An exposed β-strand edge beside a helix poses a mixed chemical problem: a binder must satisfy backbone hydrogen-bonding groups and cover hydrophobic side chains while accommodating the polar and charged residues around them. The target here, an HTH asnC-type domain-containing protein, presents such a site. All structures and changes in binding described here are predictions, not measurements.

Target sequence: MAIDRLDARLLELLADEPRIGVLELSRRLGVARGTAQARLDRLTARGVIRGFGPQVDPAALGYPVTAFATLEIRQGQGNDVRAHLAAVPEVLELHTTTGSGDMLCRLVARSNADLQRVIDRVLGFEGIVRAATAIVMENPVPLRIVPLVRQAADDGDPP

Starting minibinder, 89 residues: GASEIEIYDDAVPEGYVVRYVLRFNLDDPEDRRSMPEIGEEFYNIHKDAKREAEREGRPAELSMRIEPDEPPYVLIIIILRIYKPRRRR

Here is the predicted structure of the unmutated complex.
Amino acid sequence: MAIDRLDARLLELLADEPRIGVLELSRRLGVARGTAQARLDRLTARGVIRGFGPQVDPAALGYPVTAFATLEIRQGQGNDVRAHLAAVPEVLELHTTTGSGDMLCRLVARSNADLQRVIDRVLGFEGIVRAATAIVMENPVPLRIVPLVRQAADDGDPP
Amino acid sequence: GASEIEIYDDAVPEGYVVRYVLRFNLDDPEDRRSMPEIGEEFYNIHKDAKREAEREGRPAELSMRIEPDEPPYVLIIIILRIYKPRRRR
């Protein structure tokens, strides 16, 4: 189900001010408090809003190095590889990709030297036969959602 | 700095192989200036890993070479091979 422009403004305000209260949210949206609350509840119930949490910077935790690893896994080992990698704190994301059954994971490390330790920990399971790791040089477009939210609302509303 | 830094890790029957491929654009002044320093940094990471493997009884070999790539790029390729320990008998 598409979101409308009021939903989009609500999502944008929450992205910009995550601790905004419902009363202030309703004032900014120009609607009754009950309307803002109902929209928030509906977006959450539909799974458009997946949750609320702090955005934590790995560099501030002492992990300034980011890398992406493409993993070649032994046939039939996918569930065991997922379980192994879920136990490695430096693995921030793991994806299965189409094609050869490869996985893509986002890694963090304390230094370039430490990154090899992280890769060795990832490869500590025999189900992973090869890794190709690229160190992130820049992150010029960080993870964000608001431009997509605006587009989704525009596509759902007539001009 | 380097234009690209890629790390390849391969499990092989005799142990495993770690290969660092550092790509530099010789038309980029920052790449030219930093190439010796970055090459040495990553070589030293492998040198430390080699020493650790040898302390654990695993033979290891470290090599480094510079190869041309499609101009204006060059590669520094650093390879560490770590072999399985000899059997104790």
């Amino acid at each position: 189900m598409a979101i409308d422009r009021l939903d989009a403004r609500l999502l944008e305000l929450l992205a910009d001010e995550p601790r905004i209260g419902v009363l202030e949210l309703s004032r900014r949206l120009g609607v009754a408090r009950g309307t803002a609350q109902a929209r928030l509840d509906r977006l959450t119930a539909r799974g458009v809003i997946r949750g609320f949490g702090p955005q934590v910077d790995p560099a501030a935790l002492g992990y300034p190095v980011t890398a992406f690893a493409t993993l070649e896994i032994r046939q039939g080992q996918g569930n065991d590889v997922r379980a192994h990698l879920a136990a490695v704190p430096e693995v921030l994301e793991l994806h299965t990709t189409t094609g050869s059954g490869d996985m893509l994971c986002r890694l963090v490390a304390r230094s370039n030297a430490d990154l090899q330790r992280v890769i060795d920990r990832v490869l500590g399971f025999e189900g992973i036969v090869r890794a190709a790791t690229a160190i992130v040089m820049e992150n010029p477009v960080p993870l964000r959602i608001v431009p997509l939210v605006r587009q989704a609302a525009d596509d759902g509303d007539p001009p | 700095g380097a234009s690209e830094i890629e790390i390849y890790d391969d499990a092989v029957p005799e142990g495993y192989v770690v290969r660092y491929v550092l790509r530099f654009n010789l038309d980029d002044p920052e790449d030219r200036r930093s190439m010796p320093e970055i090459g040495e940094e990553f070589y030293n990471i492998h040198k430390d890993a080699k020493r650790e493997a040898e302390r654990e009884g695993r033979p290891a070999e470290l090599s480094m070479r510079i190869e041309p790539d499609e101009p204006p790029y060059v590669l520094i390729i650093i390879i560490l091979r770590i072999y399985k320990p000899r059997r104790r008998r």

In the starting design, the binder's first strand pairs with the target strand running from V129 to I135, and its first helix lies against target N112 and A113. Each step mutates the binder, starting from the best design so far and being compared with it.

## Step 1: E41T

Binder E41, in the first helix, hydrogen-bonds to target N112. Mutating it to threonine gives a large predicted loss, and E41 stays. The variant cannot be placed reliably on the target. Threonine is probably too short to reach N112, and its β-branched side chain may also unsettle the helix.

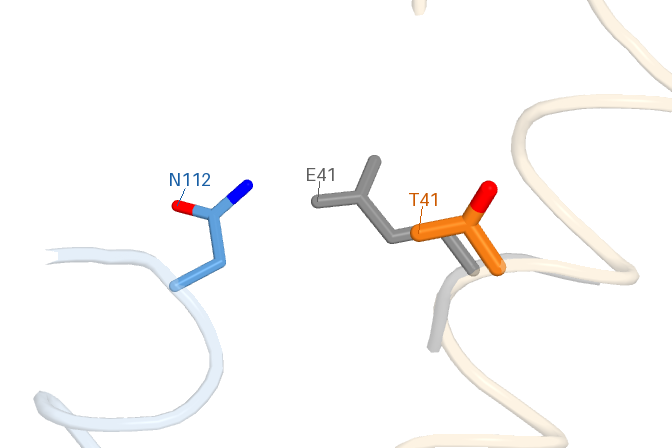
E41T near target N112, with the variant laid onto the earlier pose; the old side chain is gray, the new one orange and the target's residues blue. The close-ups each come from a single predicted structure, whose polar contacts are dashed; the description keeps to bonds found in a majority of the models.

## Step 2: A11R

Binder A11, in the first strand, makes a backbone hydrogen bond with target V129. With arginine here, the design is far superior by the score, and A11R is carried forward. R11 keeps the strand pairing, lies against target E126 and V129, and hydrogen-bonds to the backbone of L123 and I128. The likely benefit is a long donor that reaches carbonyls where the target helix gives way to a loop.

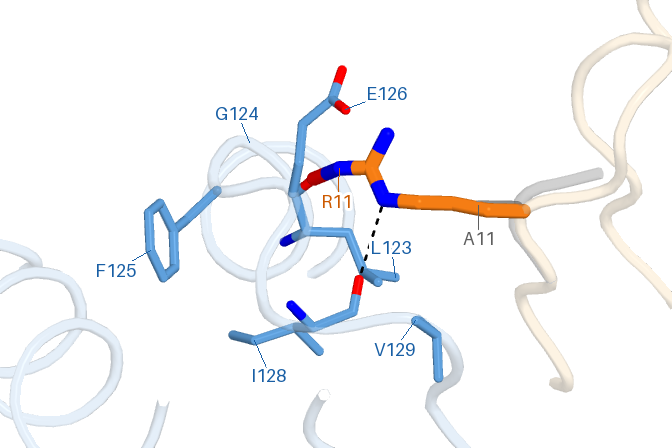
A11R with target L123, G124, F125, E126, I128 and V129.

## Step 3: D9R and D10L

Two neighboring strand aspartates change together. Binder D9 hydrogen-bonds to target Q116, touches I119 and L123, and sits near the like charge of D120, while binder D10 forms a salt bridge with target R130. The predicted effect is strongly negative, and neither mutation is kept. No dependable bound structure emerges. Leucine cannot form the salt bridge and arginine may fit poorly at position 9, but their shares cannot be separated.

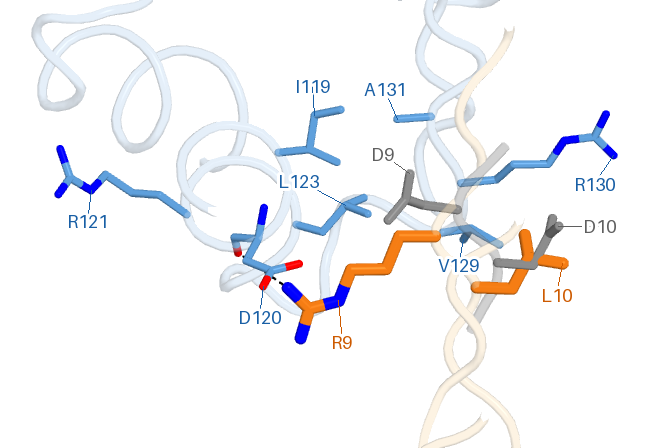
D9R and D10L with target residues including I119, D120, L123 and R130.

## Step 4: A2P and Y8P

Prolines replace binder A2, a loop residue that grazes target M137, and Y8, a strand residue resting on target A132. The variant is far inferior by the score and is set aside. Its position on the target is uncertain. Proline restricts the backbone and lacks an amide hydrogen, so Y8P plausibly distorts the pairing strand, although A2P may contribute.

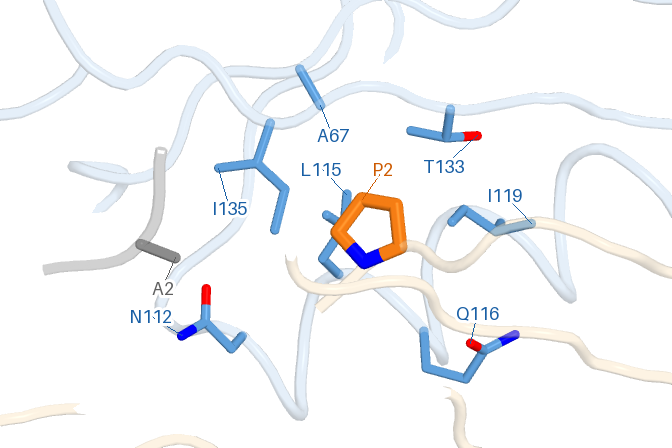
A2P, with the variant laid onto the earlier pose and target residues including N112, Q116, T133 and I135.

## Step 5: D10P

Binder D10, the salt-bridge partner of target R130, now changes alone, to proline. A large predicted loss follows, so D10 remains. The modelled complex is too uncertain for contacts to be read. Proline removes the charge and may bend the strand between the paired residues 9 and 11, and either could explain the result.

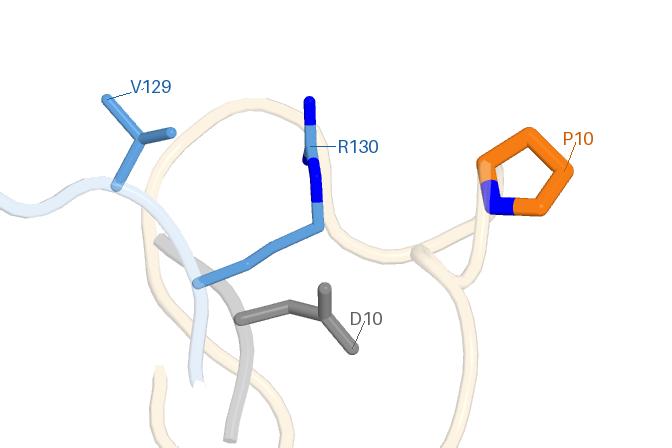
D10P near target V129 and R130, with the variant laid onto the earlier pose.

## Step 6: F42W

From the first helix, binder F42 presses against target N112 and I135. Enlarging it to tryptophan has a negative predicted effect, and phenylalanine is retained. W42 touches the same residues, so the contacts do not explain the loss. The larger ring may simply fit the space less well.

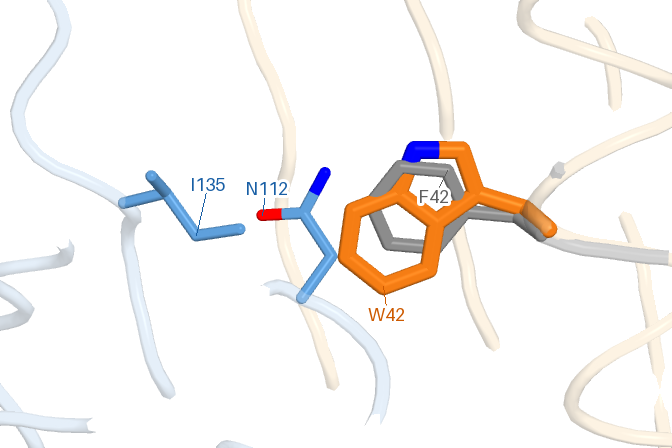
F42W with target N112 and I135.

## Step 7: R11K and E41A

Lysine replaces binder R11, which bonds to the backbone of target L123 and I128, and alanine replaces binder E41, the partner of target N112. The pair is inferior by the score and is dropped. K11 hydrogen-bonds to the backbone of target L123, F125 and I128, and binder Y16 gains contact with L123. However, the packing against E126 and V129 is gone, and A41 has no lasting contact with the target. The missing N112 bond is a plausible cause, though neither mutation is tested alone.

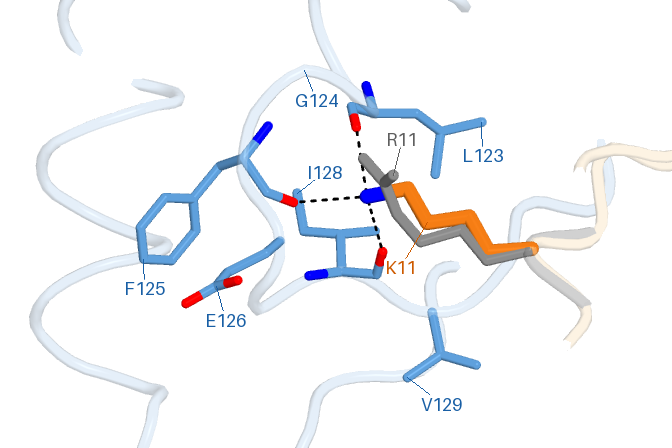
R11K with target L123, G124, F125, E126, I128 and V129.

## Step 8: D9E

This mutation adds a methylene to binder D9, which bonds to target Q116 and lies against I119 and L123. The predicted effect is about neutral, and the best design so far keeps D9. E9 reproduces those contacts and the backbone bond to target A131, and it is still close to D120. The position appears to tolerate either length of acidic side chain.

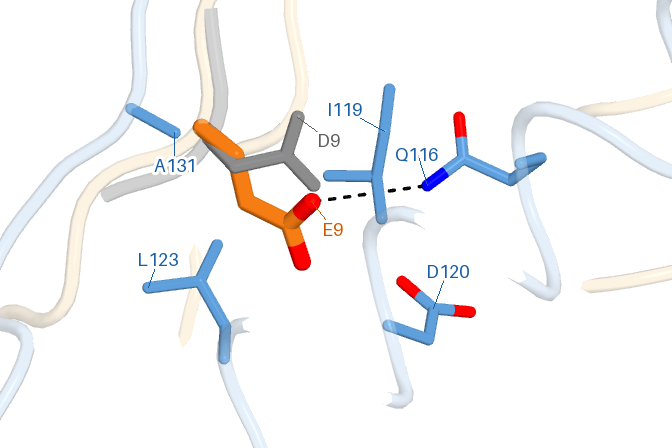
D9E with target Q116, I119, D120, L123 and A131.

## Step 9: F42Y

Tyrosine adds a hydroxyl to binder F42, the ring that meets target N112 and I135. The result is a predicted loss, and F42 stays. Y42 touches N112 but no longer I135, while binder E41 and I45 both lose their contacts with N112. Together with the tryptophan result, this suggests a snug space that takes phenylalanine better than anything larger.

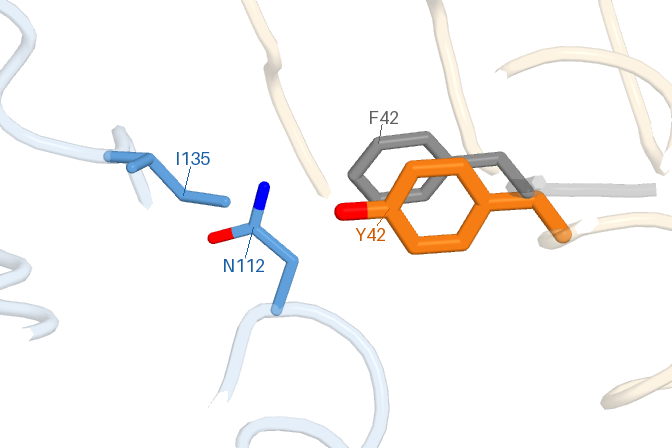
F42Y with target N112 and I135.

## Step 10: E6I and D31Q

Binder E6, in the first strand, only brushes target T133 and A134, and binder D31, in the first helix, has no steady partner on the target. Changing them to isoleucine and glutamine brings a predicted gain, and both mutations are carried forward. I6 now packs against A134, while Q31 still makes no lasting contact. Isoleucine favors strands and offers a nonpolar surface, which could explain the gain, but an indirect effect of D31Q cannot be excluded.

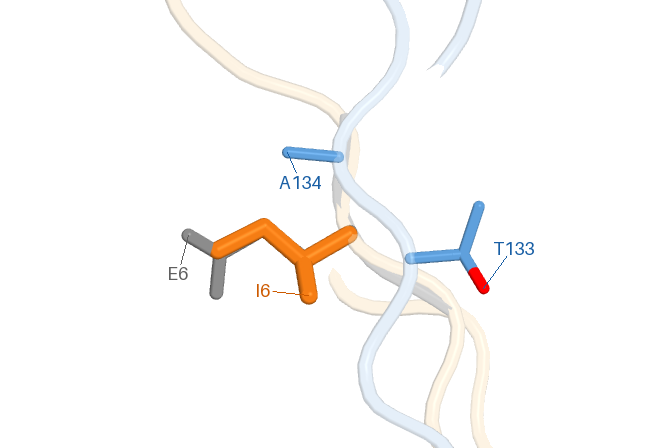
E6I with target T133 and A134.

## Step 11: Y8D

Binder Y8 covers target A132 from the pairing strand. With aspartate in its place, the design is inferior by the score, so tyrosine is kept. D8 makes only glancing contact with target A131 and A132. A short, charged side chain probably cannot replace the ring's packing, and aspartate is also a poor strand former.

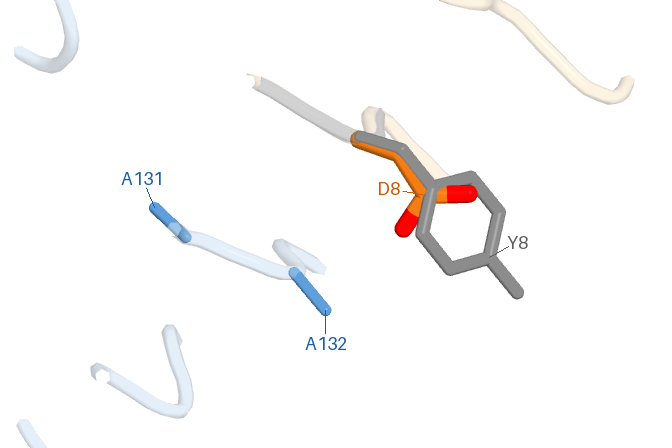
Y8D with target A131 and A132.

## Step 12: A2M and D10W

Methionine replaces binder A2, at the edge of target M137, and tryptophan replaces binder D10, which pairs with target R130. Together they produce a large predicted loss and are discarded. M2 reaches target E138, W10 lies against R130 without a salt bridge, and binder R11 stops packing against target V129. Every variant lacking D10 so far fares badly, which points to its charge, although A2M may share the blame.

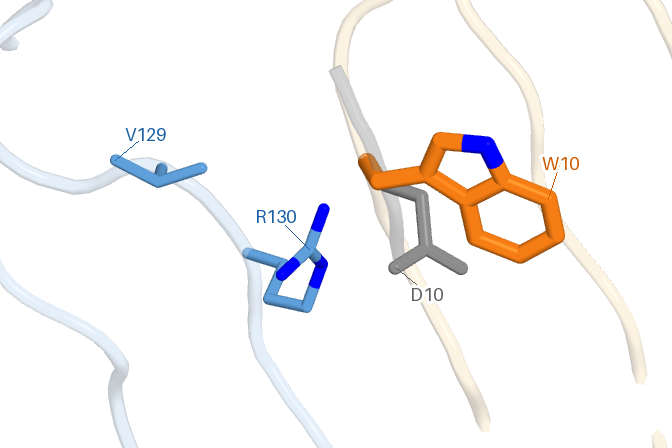
D10W with target V129 and R130.

## Step 13: I7Y and D9M

Both positions face the target helix: binder I7 contacts L115 and I119, and binder D9 bonds to Q116 beside I119 and L123. The predicted effect of tyrosine and methionine here is strongly negative, and neither is adopted. Y7 hydrogen-bonds to Q116 and keeps I119 but loses L115. M9 gives up Q116 and I119, touching target L123, I128 and R130. Binder D10 and I45 gain packing against R130 and Q116, respectively. These new contacts apparently do not compensate for the original fit, and the cause cannot be assigned to either mutation.

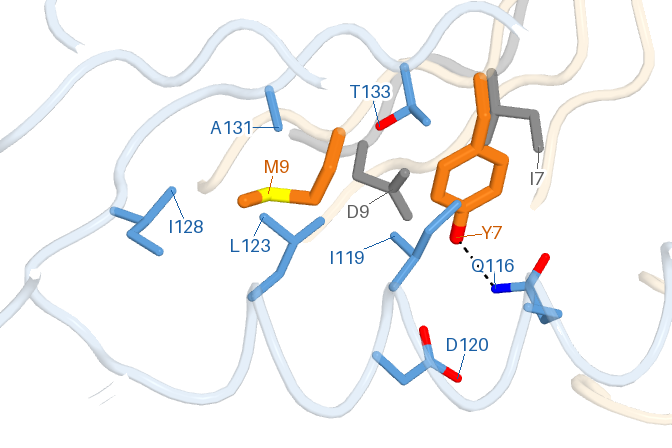
I7Y and D9M with target residues including Q116, I119, L123 and I128.

## Step 14: Y20T

Binder Y20 reaches from the second strand to touch and hydrogen-bond with target Q116. The threonine variant is about level by the score, and Y20 is left in place. T20 makes no persistent contact with the target. The tyrosine's interaction therefore seems to add little, perhaps because binder D9 also bonds to Q116.

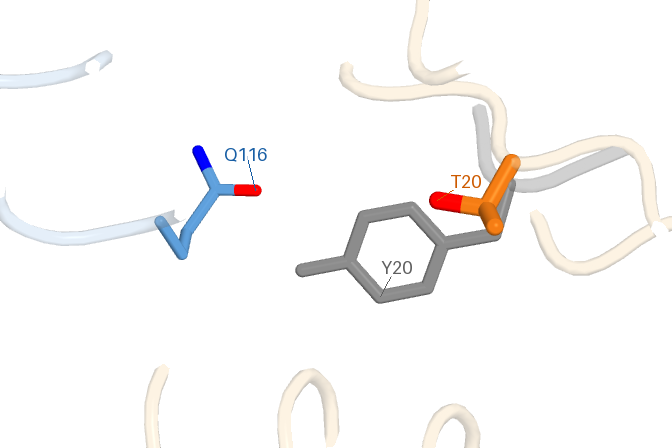
Y20T with target Q116.

## Step 15: H46L

Binder H46 sits in the first helix without a steady target contact. Leucine has a positive predicted effect, and H46L joins the best design so far. L46 only grazes target Q116, too little to account for the gain. Leucine favors helices and may improve the binder's own packing near the interface.

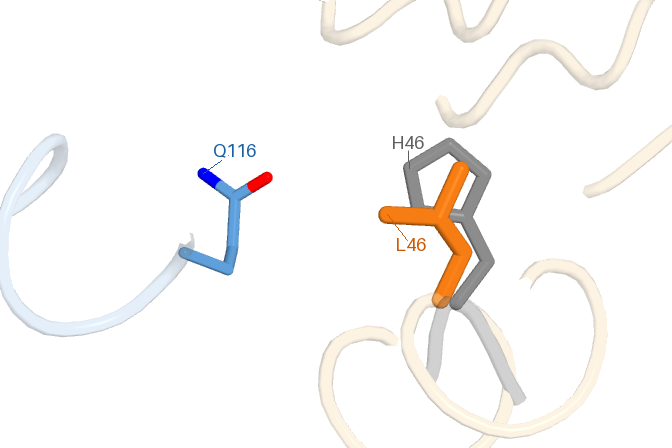
H46L with target Q116.

## Step 16: A2K

Binder A2, the loop residue in light contact with target M137, becomes lysine. This is a predicted loss, and alanine stays. K2 lies against target M137 and E138, but binder I5 loses M137 and binder I7 loses L115. The longer side chain may shift the start of the strand, trading useful hydrophobic packing for peripheral contacts.

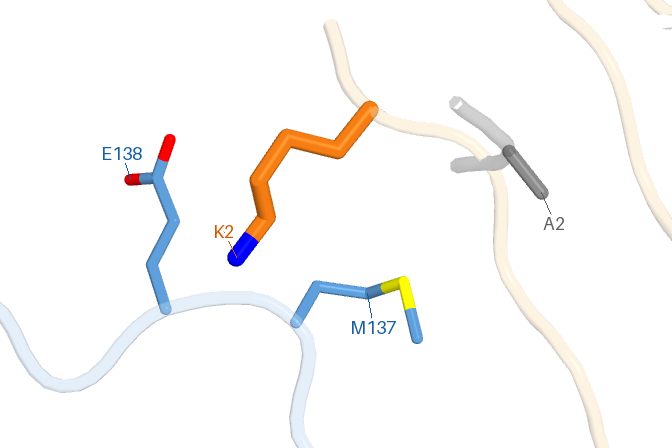
A2K near target M137 and E138, with the old binder laid onto the new pose.

## Step 17: E41P

Proline replaces binder E41, the helix residue bonded to target N112. The variant is inferior by the score and is not carried forward. P41 has no stable contact with the target. Proline may strain the helix, but the feature it shares with threonine and alanine here is the likely inability to supply glutamate's bond to N112.

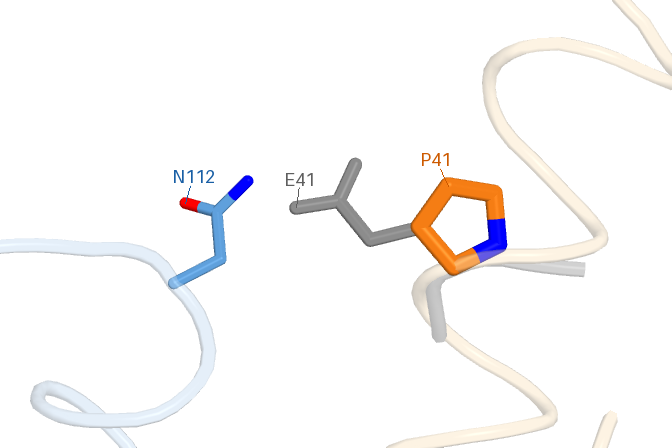
E41P with target N112.

## Step 18: I5L and I45V

Binder I5 packs against target I135 and M137 from the strand, and binder I45 against N112 and A113 from the helix. Changing them to leucine and valine has a negative predicted effect, so both isoleucines remain. L5 keeps its backbone bond and packing with I135 but loses M137, while V45 keeps A113 but loses N112. Shape and reach seem to matter even among similar hydrophobic residues, though either mutation could dominate.

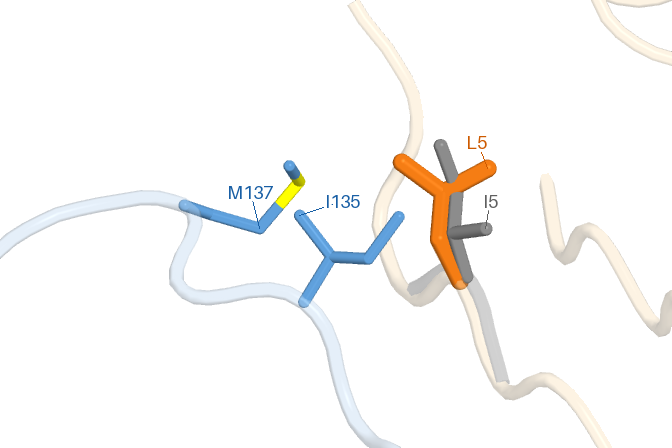
I5L with target I135 and M137.

## The best design overall

The best design is the one from step 15, carrying E6I, A11R, D31Q and H46L. It is far superior to the start by the score, and its interface is predicted with confidence.

Final sequence: GASEIIIYDDRVPEGYVVRYVLRFNLDDPEQRRSMPEIGEEFYNILKDAKREAEREGRPAELSMRIEPDEPPYVLIIIILRIYKPRRRR

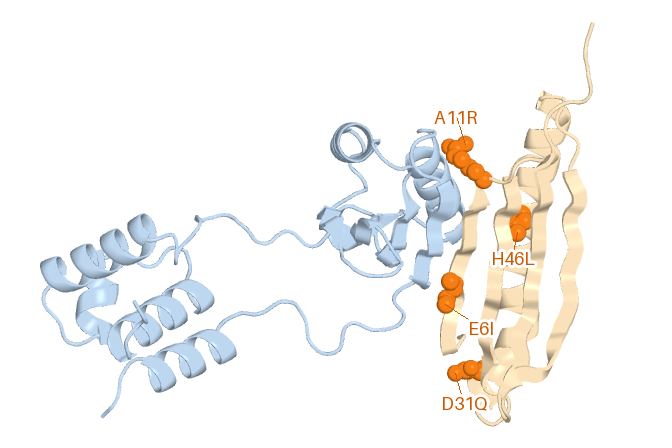
The whole final complex, with the target pale blue, the binder pale orange and the side chains that differ from the start as orange spheres.

## What this target wants from a binder

The predictions favor an unbroken strand whose positions 5, 7, 9 and 11 pair with the backbone of target I135, T133, A131 and V129. Its first half is best hydrophobic, with isoleucines at 5, 6 and 7 and tyrosine at 8, although the isoleucine evidence comes from paired mutations. Its second half is best charged: aspartate or glutamate at 9 for target Q116, aspartate at 10 for R130, and arginine at 11 for the backbone of L123, F125 and I128. That arginine gives the largest predicted gain.

On the binder helix, the predictions favor glutamate at 41 for target N112, phenylalanine at 42 against N112 and I135, probably isoleucine at 45 against N112 and A113, and leucine at 46. Binder Y20 appears dispensable despite its hydrogen bond.

They disfavor proline in the pairing strand or at 41, short side chains at 41, larger rings at 42, aspartate at 8, removal of the acid at 10, and long side chains at 2 that gain peripheral contacts while central ones are lost.